# Tuning a minibinder against a bacterial 8-oxo-dGTP diphosphatase

The surface covered by this 86-residue minibinder lay along an exposed beta strand of a bacterial 8-oxo-dGTP diphosphatase, flanked by neighboring strands, loops and a short helix. A structure prediction model produced every structure and outcome described here, and none was measured.

Target sequence: MIRVSVGIITQGTHVLICQRRGQDLHALKWEFPGGKAQDTEDDATCLQRELQEELQITAMIGEQLHETVHHYPNGRSVALTFLHVPSYTGEVVNTQFHALLWAKPTRLPEYDFLEGDLDFVARLARGDWPQLFRTLNPEPRTPNFP

Starting binder sequence: MSEALRRFRAFLDRARRRGKDPVTLEIPFEVYDEIQINPPGGQGPVARAFRRVAPEEVQVSARLLDDGDQLPTLVFTPEAAERLAR

Structure prediction before any mutation:
Amino acid sequence: MIRVSVGIITQGTHVLICQRRGQDLHALKWEFPGGKAQDTEDDATCLQRELQEELQITAMIGEQLHETVHHYPNGRSVALTFLHVPSYTGEVVNTQFHALLWAKPTRLPEYDFLEGDLDFVARLARGDWPQLFRTLNPEPRTPNFP
Amino acid sequence: MSEALRRFRAFLDRARRRGKDPVTLEIPFEVYDEIQINPPGGQGPVARAFRRVAPEEVQVSARLLDDGDQLPTLVFTPEAAERLAR
Repeated sequence: MIRVSVGIITQGTHVLICQRRGQDLHALKWEFPGGKAQDTEDDATCLQRELQEELQITAMIGEQLHETVHHYPNGRSVALTFLHVPSYTGEVVNTQFHALLWAKPTRLPEYDFLEGDLDFVARLARGDWPQLFRTLNPEPRTPNFP
Repeated sequence: MSEALRRFRAFLDRARRRGKDPVTLEIPFEVYDEIQINPPGGQGPVARAFRRVAPEEVQVSARLLDDGDQLPTLVFTPEAAERLAR
């Protein structure tokens, strides 16, 4: 079973979402940034490494929000762990995606997300984690970066 | 045609006429959101205009501003930008 960690990167009332490239598997589907854990990594370490690679940020990994197992029609199964990212240093750079957008959670159902993300997306959109979107973020999102 | 779409097309056409490589375009989120929510294959002029660009011919990144607004930046291949300007 493949282990995947994904980051719920929040800033104010918005969450960062990513659209896969047209040449990628699951082309043009929306997802949260993250990736496969290596055998020796815990989920937080995996996510921190993946966010550095994909977005060029150093992320503070917060609470686990959700976990699920998704079974694809081809027999492949993915264990997904959803971790809050309340803050990061660096400037977000789109290194690997067709699109990066900041979205209000209530609008997430309008995006064509990966099937494995749909339950989490619906829960986030209906307000299951309202504390993630308060205006009192503890860290600046773009500290002193040239 | 909506005002947002008209401004989008005028901006692309102006960039092309300057002889620059019209690779990078910042637009209001409302314009991008209209295009993104109204996918290619629709009947409106926004959907028709964007049908001429393949997904691999544009990359999108948005910066979130302090007031909660965001500015999508679209990066087009030169060929796609030329097609949109016609």

At the start, the binder's second strand ran alongside the target's, with binder V60 and A62 making backbone hydrogen bonds to target H98 and L100. Binder L64 and Q70 lay against target W102, while the binder's second helix reached target L101 and R107. Each variant was built on, and compared with, the best design so far, called the template.

## 1. Positions 32 and 64

The first variant swapped Y to F at position 32 and L to R at position 64. The predicted verdict was a greatly impaired binder.

Binder Y32 had rested on target L101, and binder L64 against target Q11, H14 and W102. The variant had no reliable pose from which to read new contacts. Arginine may have been too long and charged for leucine's site, though the swaps were not separated.

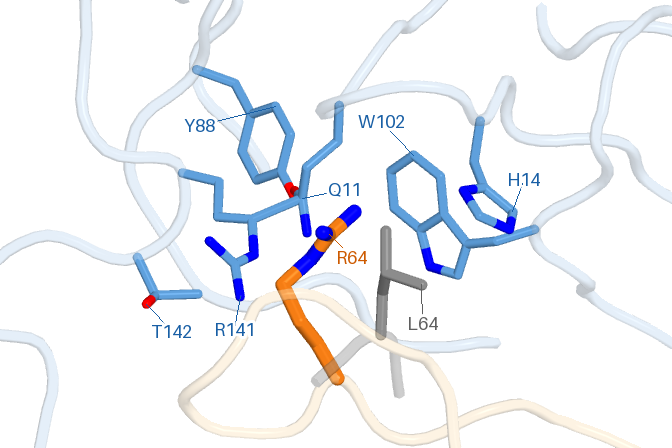
L to R at position 64, overlaid on the template's pose near target Q11, H14 and W102, with the old side chain gray, the new one orange and target residues blue. Throughout, dashed lines are the polar contacts of just the one model drawn; some don't hold up in repeat predictions, and the text doesn't count them.

## 2. Positions 58 and 59

With V to E at position 58 and Q to N at position 59, the complex was expected to be far less stable.

Binder V58 had hydrogen-bonded to target H98 through the backbone, while binder Q59 touched target N94 and bonded to the backbone of target F97. No convincing pose remained. Asparagine may have fallen short, and glutamate favors strands less than valine does.

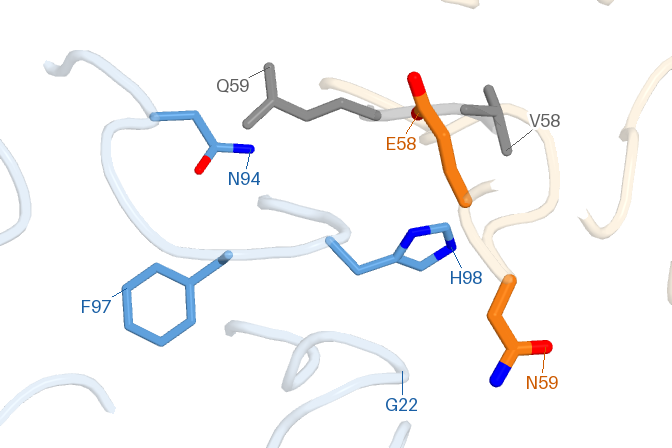
V to E at position 58 and Q to N at position 59, overlaid on the template's pose near target N94, F97 and H98.

## 3. Positions 5 and 39

Next came L to E at position 5 and P to K at position 39, which improved predicted binding.

Neither binder residue had held a steady contact, and E5, in the first helix, still had none. Binder K39 reached from its loop to form a salt bridge with target E110 and lean on target Y111, despite the like charge of target R107 nearby. Lysine was the more visible explanation, but was not tried alone. Both swaps entered the template.

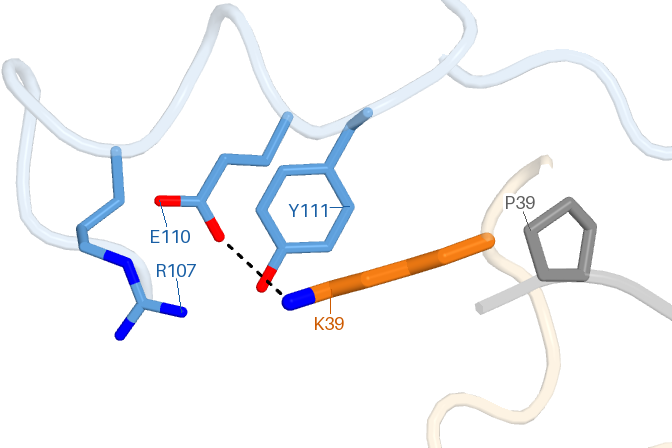
P to K at position 39, with the old binder overlaid on the new pose near target R107, E110 and Y111.

## 4. Positions 36 and 44

This variant carried Q to G at position 36 and G to P at position 44. Modelling judged it an impaired binder.

Both binder loop positions lacked steady target contacts before and after, and binder N38 gained one with target W30. The contacts did not explain the decline, though glycine and proline can alter a loop's flexibility.

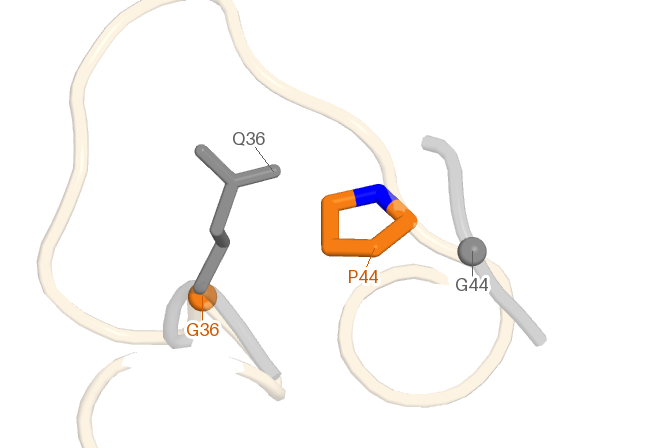
Q to G at position 36 and G to P at position 44, with no target residue close enough to draw.

## 5. Positions 63 and 64

Given R to H at position 63 and L to P at position 64, the modelled complex was much less stable.

Binder R63 had only grazed target W102, whereas binder L64 sat against it and target Q11 and H14. The variant could not be placed confidently. Proline lacks a backbone amide hydrogen and may have distorted the strand.

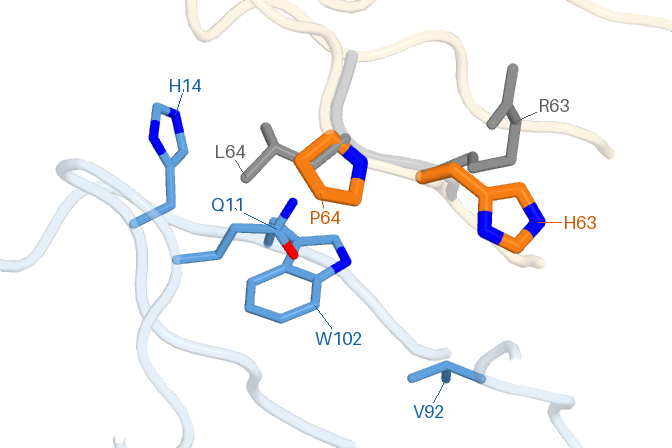
R to H at position 63 and L to P at position 64, near target Q11, H14 and W102.

## 6. Positions 32 and 72

Consider Y to F at position 32 with P to V at position 72, which greatly improved predicted binding.

Binder F32 kept tyrosine's contact with target L101. In the binder's third strand, P72 had made no steady contact, but V72 also settled against target L101. Dropping a hydroxyl and adding a strand-friendly valine plausibly gave that leucine a better nonpolar cover, even though binder A62 lost its backbone bond to target L100.

Both swaps entered the template. The presence of F32 here made R64 the likelier culprit in variant 1.

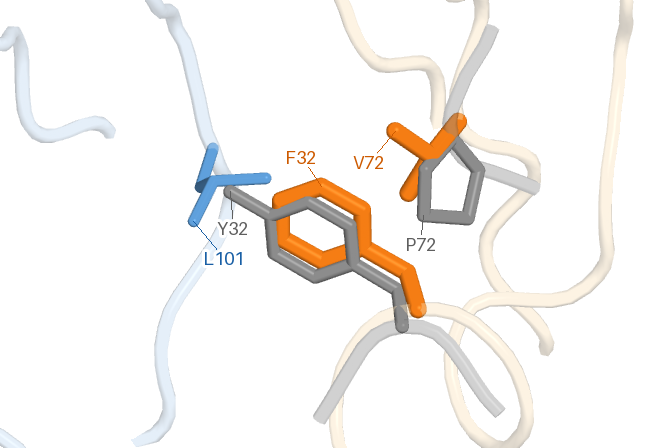
Y to F at position 32 and P to V at position 72, near target L101.

## 7. Positions 62 and 64

For A to V at position 62 with L to I at position 64, the computed verdict was a severely impaired binder.

Binder A62 had touched target L101, and binder L64 the target patch around W102. These conservative-looking swaps left no dependable pose. Both put a branch next to the backbone, which a snug interface may not have accommodated.

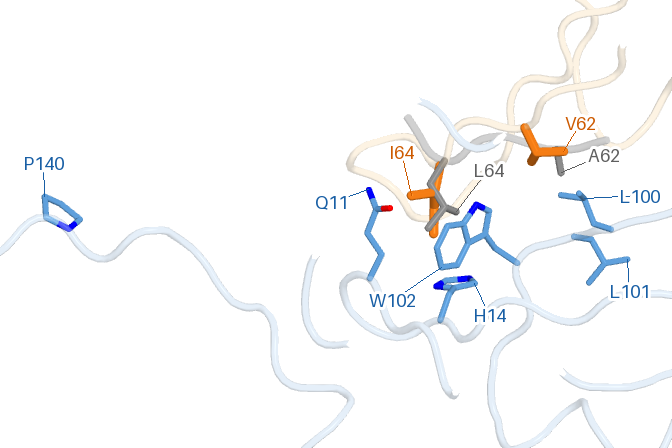
A to V at position 62 and L to I at position 64, near target Q11, H14, L101 and W102.

## 8. Positions 37 and 66

Once the binder acquired I to S at position 37 and D to P at position 66, the complex was predicted to be about as stable as before.

Neither loop position engaged the target steadily in either form. Binder K39 lost its salt bridge with target E110, suggesting that this template did not depend on it. The template stayed unchanged.

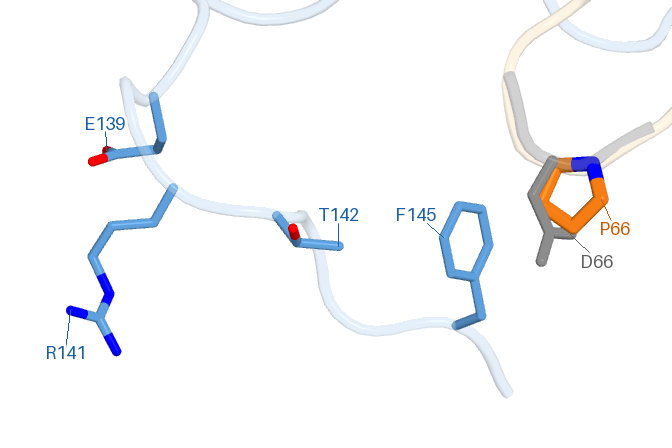
D to P at position 66, near target E139, R141, T142 and F145.

## 9. Positions 38 and 66

Swapping N to Q at position 38 and D to H at position 66 left predicted binding about the same.

In the current template, binder N38 lay against target W30. Q38 gave up that contact, which therefore looked dispensable, and binder position 66 again made no steady contact. Neither swap was kept.

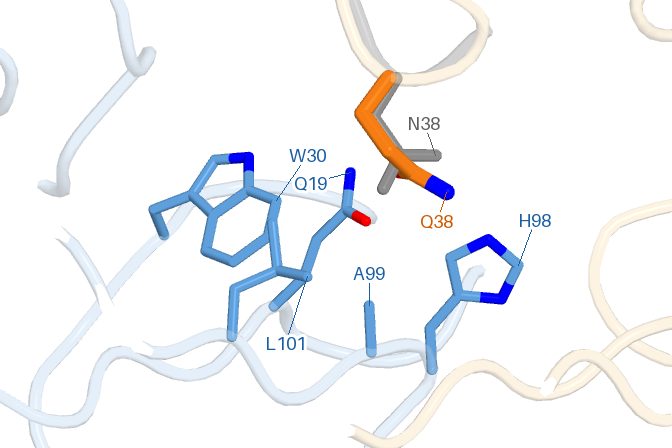
N to Q at position 38, near target Q19, W30 and H98.

## 10. Positions 33 and 59

This variant combined D to P at position 33 with Q to D at position 59. The prediction was a badly impaired binder.

Binder D33 had formed a salt bridge with target R107, while P33 made no steady contact. Binder Q59 had bonded to the backbone of target N94 and F97, while the shorter D59 only brushed target H98. Binder K39 also lost its bridge to target E110.

Binder F29 gained contact with target L101, and binder A62 regained its bond to target L100. These gains apparently could not offset the lost polar contacts, or possible helix strain from proline.

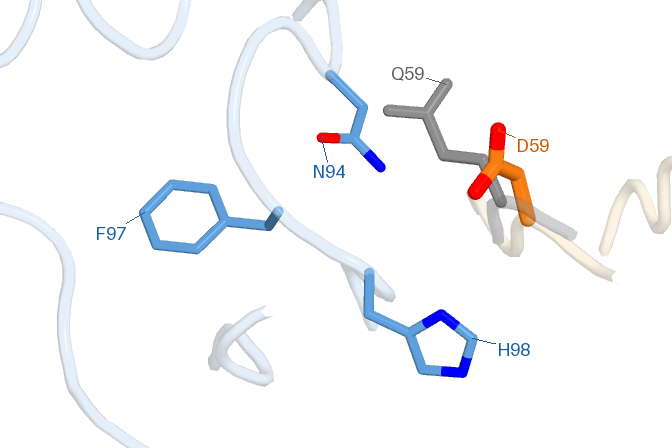
Q to D at position 59, near target N94, F97 and H98.

## 11. Positions 29 and 61

With F to M at position 29 and S to K at position 61, the expected stability of the complex fell sharply.

Binder F29 had lightly touched target L101, R107 and Y111, and binder S61 had skimmed target N94 and L100. Such faint contacts did not explain why no trustworthy pose emerged. Phenylalanine may have supported the binder's fold, or lysine crowded the paired strands.

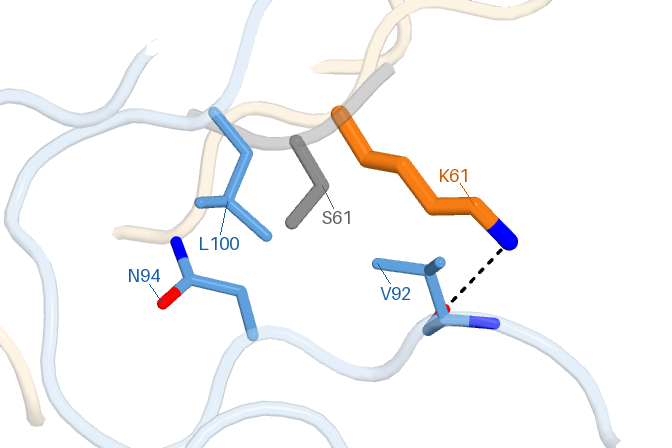
S to K at position 61, near target V92, N94 and L100.

## 12. Positions 62 and 64

Take A to F at position 62 with L to N at position 64, which greatly worsened predicted binding.

The pose became uncertain. A ring may have been too bulky for alanine's place beside target L101, and polar asparagine a poor substitute for leucine against target W102.

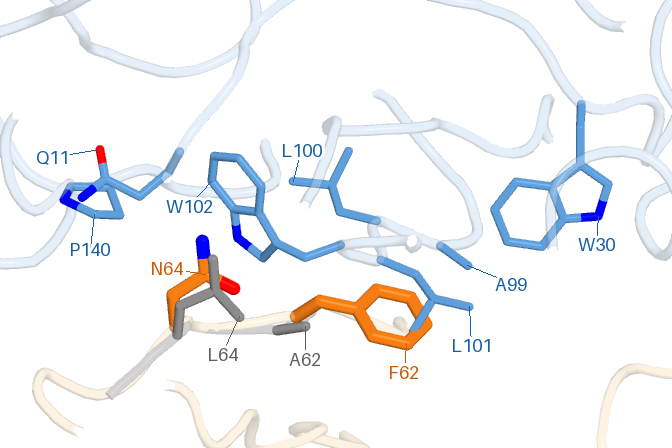
A to F at position 62 and L to N at position 64, overlaid on the template's pose near target Q11, L101 and W102.

## 13. Positions 49 and 64

The variant with A to E at position 49 and L to P at position 64 was modelled as a much poorer binder.

Binder position 49, in the third helix, had no steady contact either way. Unlike in variant 5, a pose survived: binder P64 touched target Q11 and W102 but lost leucine's contact with target H14. Although binder A62 regained its bond to target L100, proline probably filled the site less well.

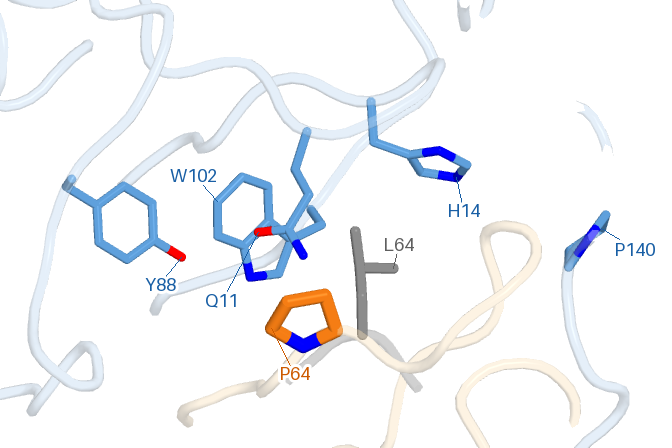
L to P at position 64, near target Q11, H14 and W102.

## 14. Positions 33 and 65

After D to S at position 33 and L to M at position 65, the computed complex was less stable.

Binder S33 scarcely reached target R107, where aspartate had formed a salt bridge. Binder position 65 remained without steady contact. Backbone bonds appeared from binder A62 to target L100 and from binder L64 to target Q11, so the lost charge pair was the likeliest cause.

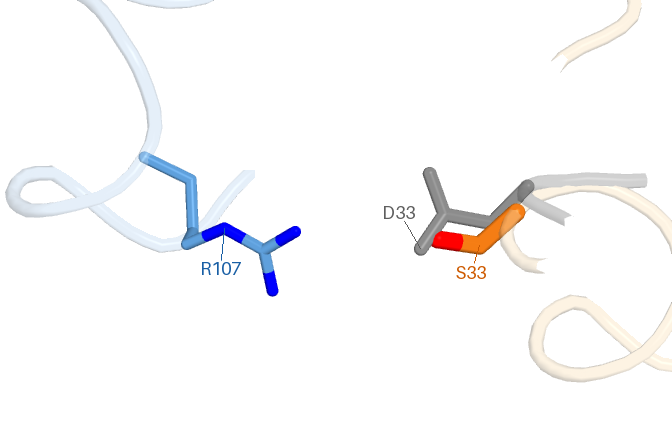
D to S at position 33, near target R107.

## 15. Positions 64 and 70

Consider L to W at position 64 with Q to R at position 70, which made predicted binding far worse.

Binder L64 and Q70 had both lain against target W102, with Q70 also bonding to its backbone. No confident placement was found. Two larger side chains may have overcrowded this end of the interface.

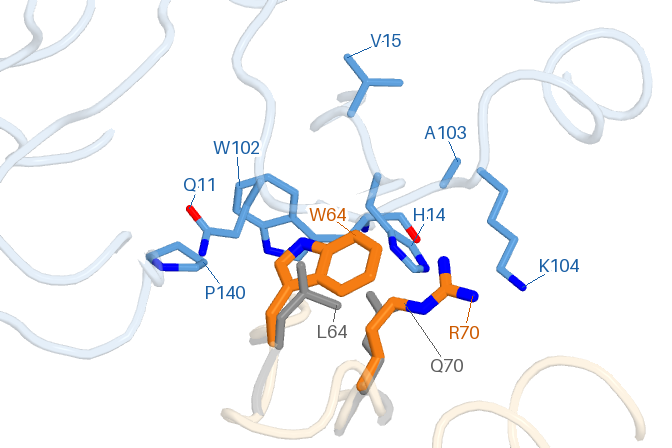
L to W at position 64 and Q to R at position 70, overlaid on the template's pose near target Q11, H14 and W102.

## 16. Positions 33 and 62

Here the swaps were D to L at position 33 and A to I at position 62. The predicted verdict was a greatly impaired binder.

No reliable pose resulted. Leucine could not supply aspartate's charge to target R107, and isoleucine may have overfilled alanine's space beside target L101.

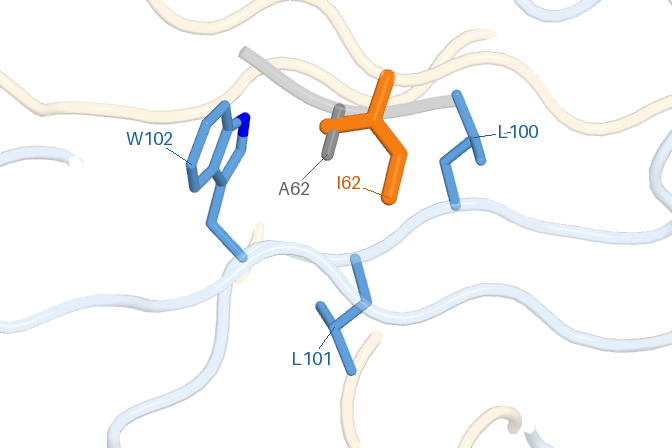
A to I at position 62, near target L100, L101 and W102.

## 17. Positions 58 and 62

With V to H at position 58 and A to Y at position 62, the complex was expected to be far less stable.

Binder V58 and A62 had met target H98 and L101, respectively. The variant lacked a convincing pose, perhaps because the two rings disturbed the close pairing of the strands.

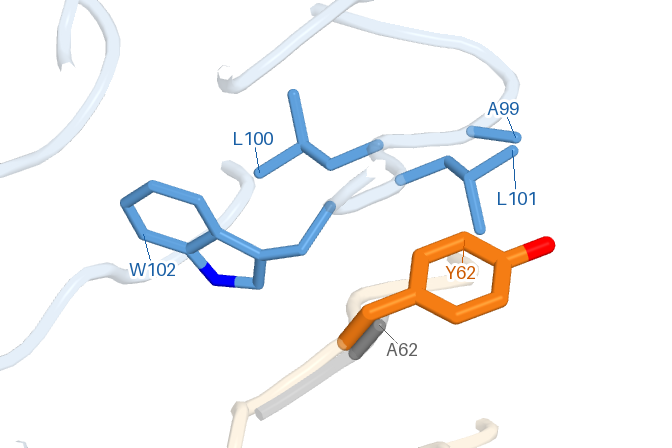
A to Y at position 62, near target A99, L100, L101 and W102.

## 18. Positions 58 and 62

Swapping V to L at position 58 and A to E at position 62 sharply worsened predicted binding.

Again the pose was uncertain. Leucine could in principle keep valine's backbone bond to target H98, so suspicion fell more on glutamate, which brought bulk and charge beside nonpolar target L101.

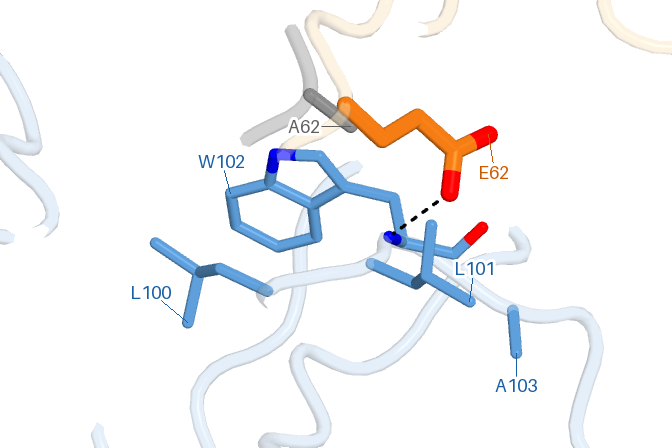
A to E at position 62, near target L100, L101 and W102.

## The resulting design

The best design was variant 6, carrying L to E at position 5, Y to F at position 32, P to K at position 39 and P to V at position 72. Its modelled interface was confident, and its predicted binding was far better than the starting binder's.

Final binder sequence: MSEAERRFRAFLDRARRRGKDPVTLEIPFEVFDEIQINKPGGQGPVARAFRRVAPEEVQVSARLLDDGDQLVTLVFTPEAAERLAR

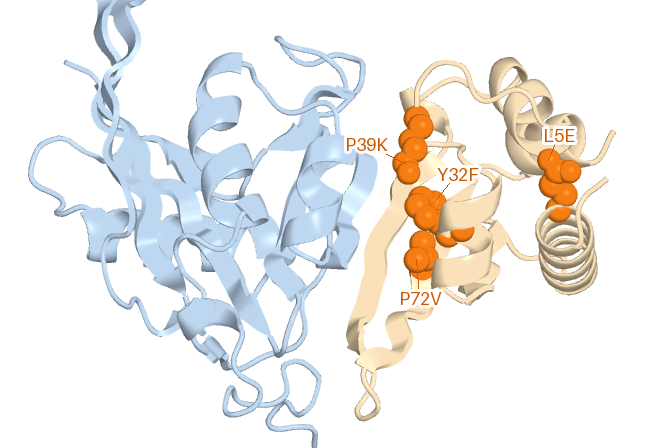
The whole final complex, with the target pale blue, the binder pale orange and side chains that differ from the start as orange spheres.

## What this target wants

The predictions favored a closely paired strand, with binder V58 and V60 bonding through the backbone to target N94, H98 and L100, and binder P55 resting on target L28. Around target L101 they favored nonpolar cover from binder F32 and V72, with a small alanine at binder position 62. At target W102 they favored binder L64 and Q70. Every variant that altered position 58, 62 or 64 fared far worse, although each carried two swaps.

Among polar contacts, the predictions favored an acid at binder position 33 facing target R107, and glutamine's reach at binder position 59 toward target N94 and F97. Binder K39 arrived with a predicted gain, but its salt bridge later appeared dispensable, and binder loop positions 37, 38 and 66 tolerated the swaps tried. The changes to avoid, by these predictions, were enlarging binder A62, replacing L64 or V58, shortening Q59 and removing the charge of D33.